Scientist: The target is a lipoyl-binding domain-containing protein from Planctomycetota: MTREILTLRVRREGEHVLVEAPSVGHFTESVAPGGALLAGAKAGVLITLGRAFDLVVPEGVAGVVDGPVHERVHAPVGYGTLLYRLRPLEGASAAQASAAAQESKGAPTFRSPSAGRFWHRAAPGEPALAKAGDVIEAGKPLGLIEVMKTFTLVTYQPTGGLPARARIVRVLASDGAEVAEKAPLFELEPA

The starting minibinder is: QSREDRILEKYSFEIQGEDGEKLREKLGGKPESEWTKEDHKIYDREFEKIYKKIERSYKKELAQ

Where do they meet?

Colleague: Binder helices 1 and 3 and a loop cover target strands and loops. Target V24, L49, F53, P76 and Y79 offer hydrophobic surface, alongside polar H26, R51 and R72. All structures and verdicts here come from computed predictions, not measured affinities.

Scientist: Binder L8 rests on target T48, L49 and F53, and I15 on target V24 and G78. What do L8I and I15K do?

Colleague: Predicted binding is greatly reduced, with no reliable pose. Lysine probably suits that nonpolar spot poorly, though either mutation could be responsible.

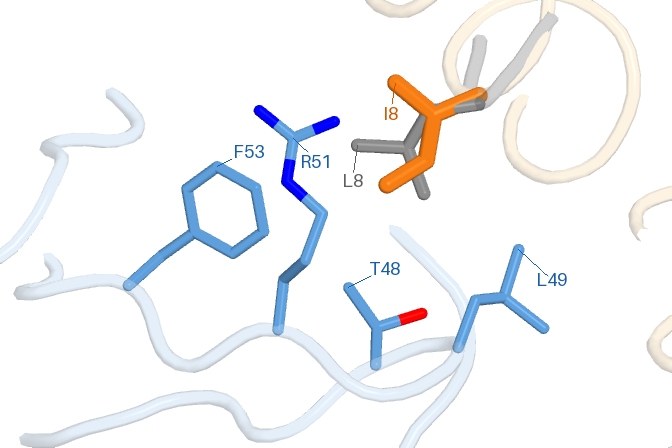
L8I near target T48, L49, R51 and F53, with old side chains gray, new ones orange and target residues blue. In every panel, a dashed line is a polar contact in that particular model; some don't hold up in repeat predictions, and the text doesn't count them.

Scientist: And D5Y with Q16L? Binder D5 forms a salt bridge with target R51, while Q16 touches target Y79 and hydrogen-bonds to its backbone.

Colleague: They are predicted to be harmful. Y5 only grazes R51, L16 moves to target V24, and binder E4 also loses its bridge to R51. The missing polar bonds may explain it.

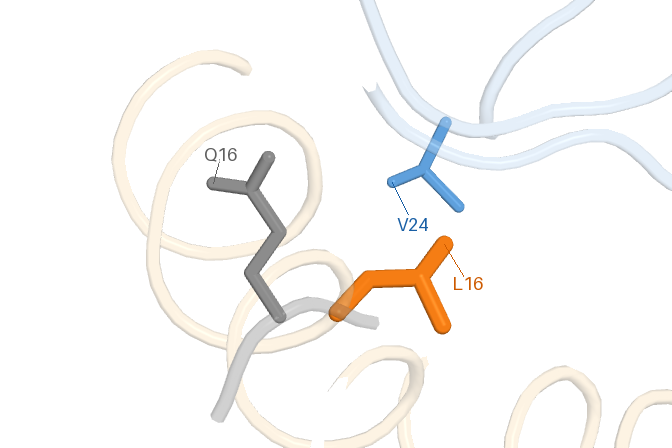
Q16L beside target V24, with the old binder overlaid on the new pose.

Scientist: Binder Y43 lies against target P76, and Y58 against target L49. What about Y43F and Y58F?

Colleague: This variant is predicted to bind more weakly. Both rings keep their partners, and although binder E4 packs less against target R51, the contacts offer no clear explanation.

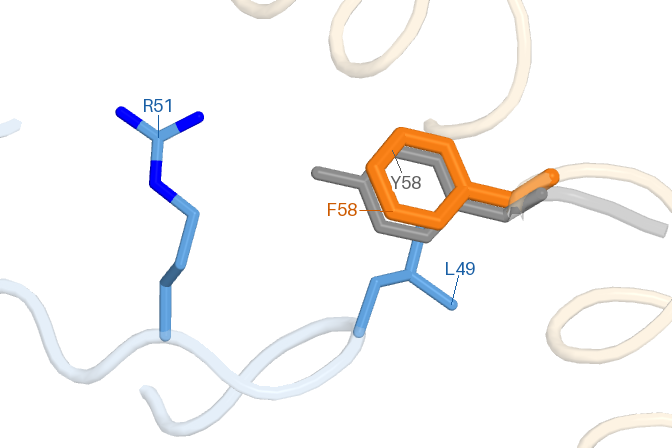
Y58F near target L49 and R51.

Scientist: Next come Y51H and E55Q. Binder Y51 covers target V24, G25, H26 and L49, hydrogen-bonding to L49's backbone; E55 just brushes target L49 and G50.

Colleague: Predicted binding falls sharply, and the binder's placement becomes uncertain. Histidine is the likelier cause, being shorter and less hydrophobic than the well-connected tyrosine.

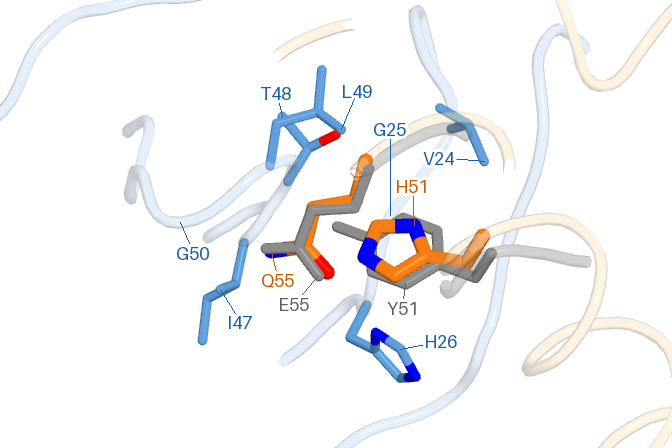
Y51H and E55Q near target V24 to H26 and I47 to G50.

Scientist: Suppose L8I, at the target's T48, L49 and F53 patch, comes with D44T, where binder D44 forms a salt bridge with target R72?

Colleague: The pair is predicted to be harmful. I8 leaves that patch for target R51, T44 only hydrogen-bonds to R72, and binder I54 loses target L49. Isoleucine's branching near the backbone may fit poorly, and the lost charge could also matter.

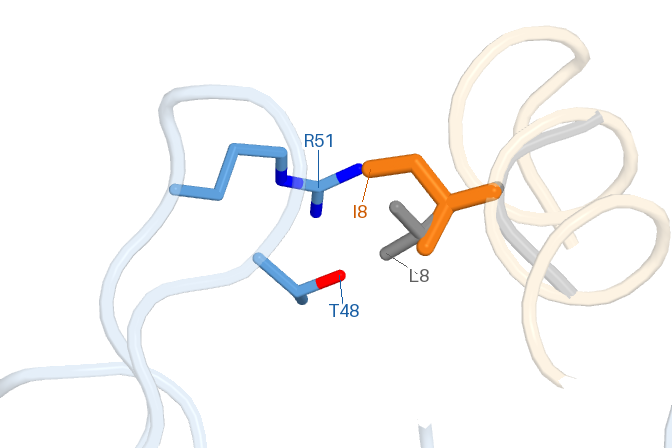
L8I near target T48 and R51, with the old binder overlaid on the new pose.

Scientist: How about Y11F and Q16G? Binder Y11 skims target V24 and L49, and Q16 holds target Y79.

Colleague: Predicted binding is reduced. F11 stays peripheral, while G16 loses Y79. Binder S12 rearranges its hydrogen bonds and I15 leaves target G78, so glycine may loosen the loop.

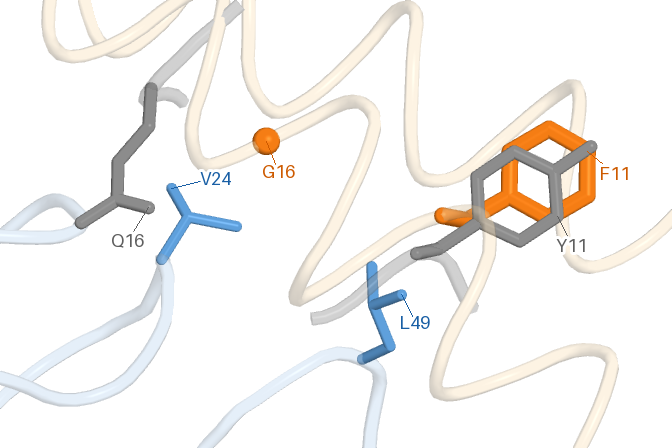
Y11F and Q16G near target V24 and L49, with the old binder overlaid on the new pose.

Scientist: Binder E4 pairs with target R51, and L8 sits on T48, L49 and F53. What happens with E4D and L8K?

Colleague: They are predicted to be very harmful, leaving no dependable arrangement. Aspartate has less reach, and lysine would bring charge onto a hydrophobic patch beside positive R51.

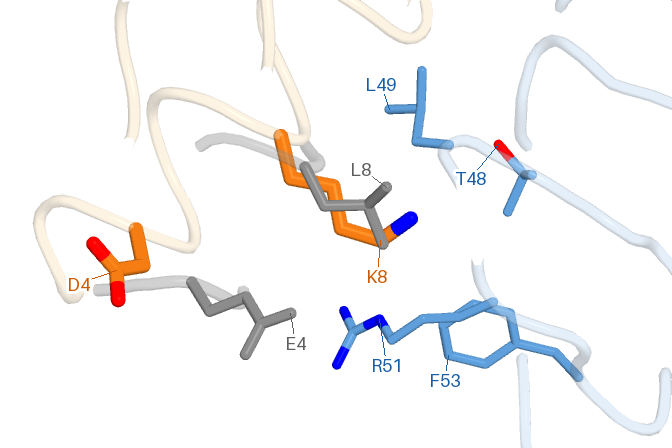
L8K and E4D near target T48, L49, R51 and F53.

Scientist: And I15R with D44A, replacing the binder's contact with target V24 and G78 and its bridge to R72?

Colleague: The variant is predicted to bind far more weakly, without a settled pose. As with lysine, positive charge at binder position 15 may be unwelcome, but alanine also cannot pair with R72.

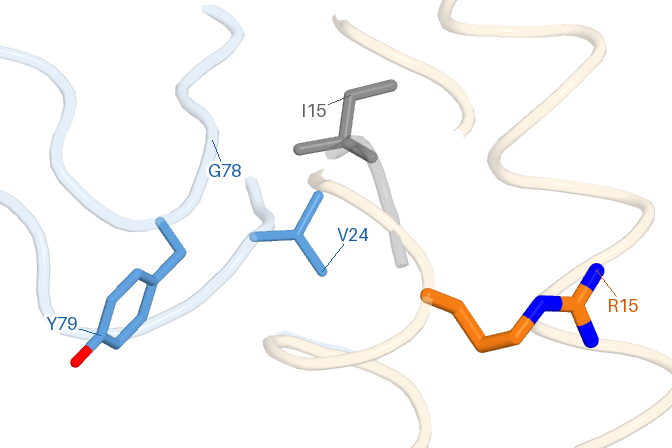
I15R near target V24, G78 and Y79, overlaid on the earlier design's pose.

Scientist: Take D5A and F47Y. Binder D5 pairs with target R51, and F47 nestles against target V24, P76 and V77.

Colleague: Predicted binding is reduced. Y47 keeps that packing and adds hydrogen bonds to the backbones of target G25 and V77, while A5 makes no lasting contact. The new bonds may not repay the lost bridge or the cost of burying a hydroxyl.

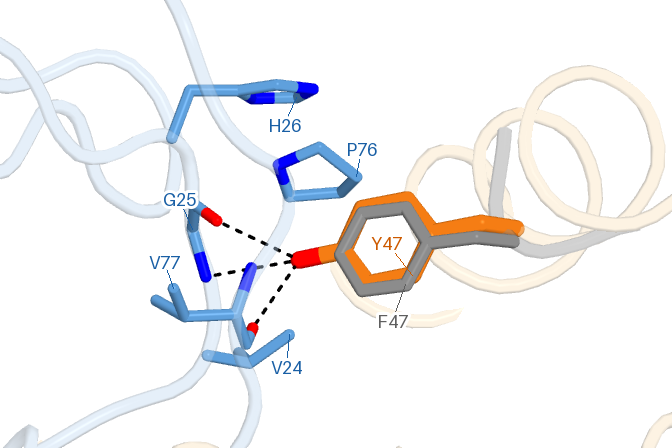
F47Y near target V24, G25, H26, P76 and V77.

Scientist: What of Y43M and E48D? Binder Y43 touches target P76, and E48 hydrogen-bonds to target H26.

Colleague: Together they are predicted to be harmful. M43 still meets P76, but D48 loses H26, probably because aspartate is one carbon shorter.

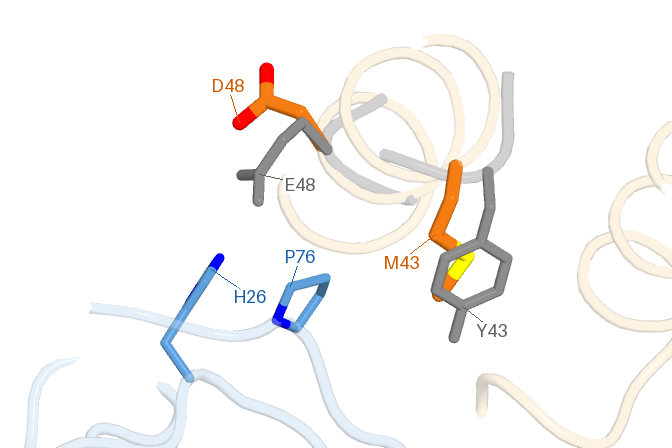
Y43M and E48D near target H26 and P76.

Scientist: Then D5E and Y51D, changing the binder's partner for target R51 and its ring over V24, G25, H26 and L49?

Colleague: Predicted binding is drastically reduced, and no trustworthy pose emerges. D5E keeps its charge, so suspicion falls on trading a broad ring for a small carboxylate.

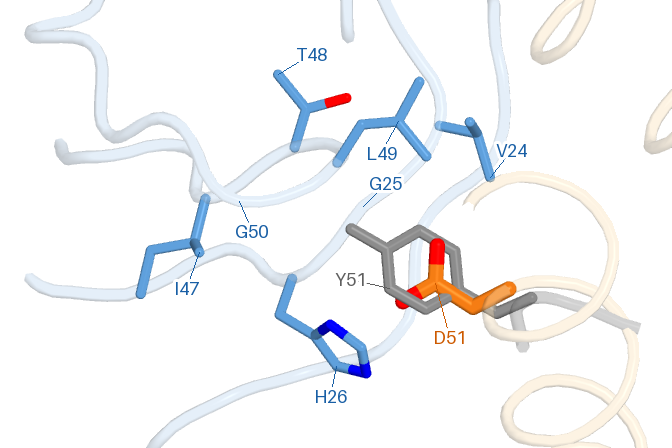
Y51D near target V24 to H26 and I47 to G50, overlaid on the earlier design's pose.

Scientist: What if Y51R replaces that same ring, while E48D alters the binder's link to target H26?

Colleague: This variant is predicted to bind much more weakly, with its position unresolved. E48D retained a pose alongside Y43M, which points toward arginine: it has length, but presumably cannot reproduce tyrosine's fit.

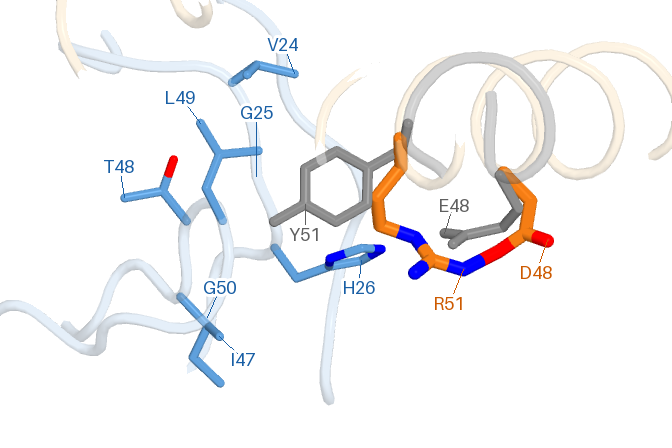
Y51R and E48D near target V24 to H26 and I47 to G50, overlaid on the earlier design's pose.

Scientist: Now L8F and F13K. Binder L8 contacts target T48, L49 and F53, and F13 leans on target Y79.

Colleague: Predicted binding is improved, and both mutations enter the parent sequence. F8 keeps leucine's partners and adds target R51, while K13 has no stable contact. Binder I15 gains target L49 and Q16 gains V24, although E4 loses R51. The larger ring plausibly covers the patch better, but its effect is not isolated.

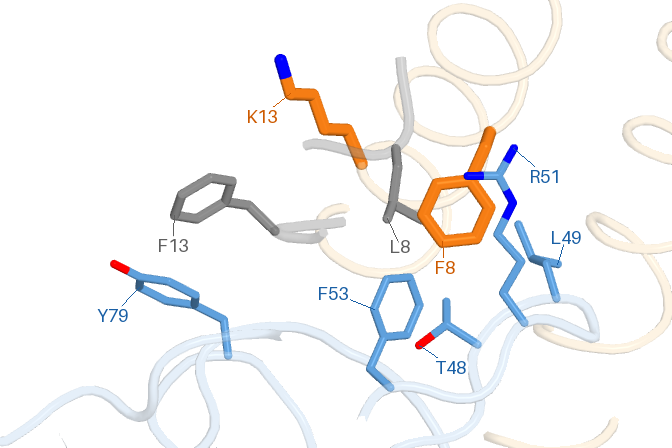
L8F and F13K near target T48, L49, R51, F53 and Y79.

Scientist: In that parent sequence, I15 touches target V24 and L49, and H40 scarcely reaches target R72. How do I15Y and H40F fare?

Colleague: They are predicted to be very helpful, and both carry forward. The pose shifts: Y15 lies on target V24 and G78 and makes a backbone-to-backbone hydrogen bond with Y79, while F40 rests against R72. Binder F8 trades target R51 for L6, and D5 loses its salt bridge. Added aromatic surface may drive the gain, though neither mutation can take sole credit.

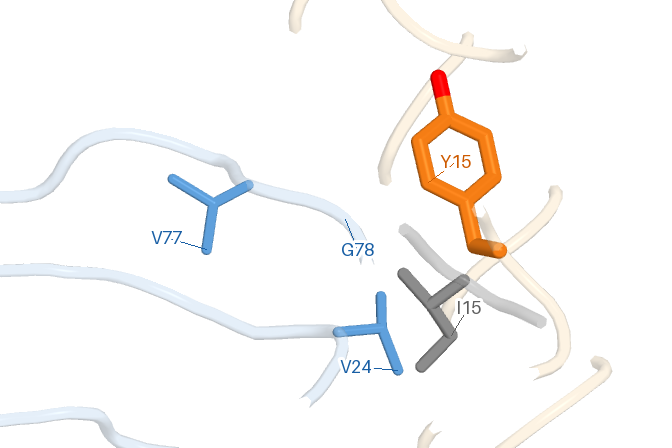
I15Y near target V24, V77 and G78, with the old binder overlaid on the new pose.

Scientist: From there, what about D44S and Y58F? Binder D44 still pairs with target R72, and Y58 touches target L49.

Colleague: They are predicted to be severely harmful, and the pose becomes unreliable. Every variant replacing D44 fares worse, suggesting its charge matters, but Y58F also appears in an earlier weaker variant.

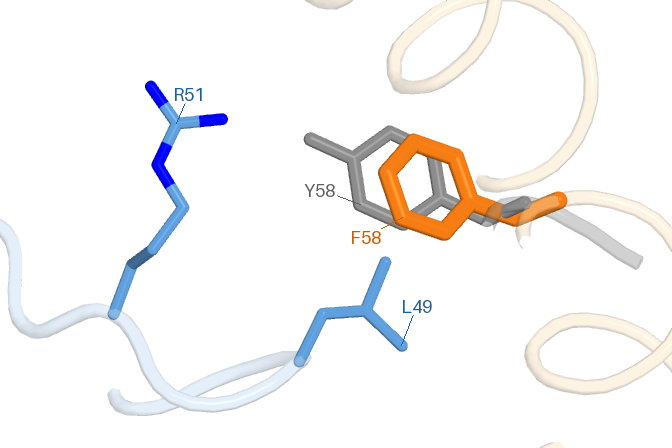
Y58F near target L49 and R51.

Scientist: Which design is best overall?

Colleague: The one carrying L8F, F13K, I15Y and H40F, predicted to bind far more tightly than the start, with a confidently modelled interface: QSREDRIFEKYSKEYQGEDGEKLREKLGGKPESEWTKEDFKIYDREFEKIYKKIERSYKKELAQ

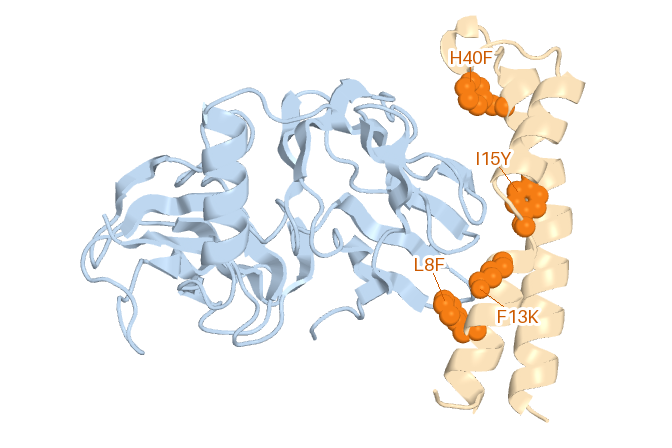
The final complex, with the target pale blue, the binder pale orange and side chains that differ from the start as orange spheres.

Scientist: So what does this target want from a binder?

Colleague: The predictions favor aromatic coverage: binder F8 on target L6, T48, L49 and F53; Y15 on V24 and G78; F40 on R72; Y43 and F47 around P76; Y58 on L49; and Y51 over V24 to H26, hydrogen-bonded to L49's backbone.

They also favor keeping binder D44 for target R72, E48 for H26, and Q16 beside Y79, with backbone hydrogen bonds to target V24 and Y79. Salt bridges to target R51 appear dispensable. They disfavor positive charge at binder positions 8 and 15, isoleucine at 8, replacing Y51, neutralizing D44 and shortening E48. Since all mutations come in pairs, each single-position preference remains an inference.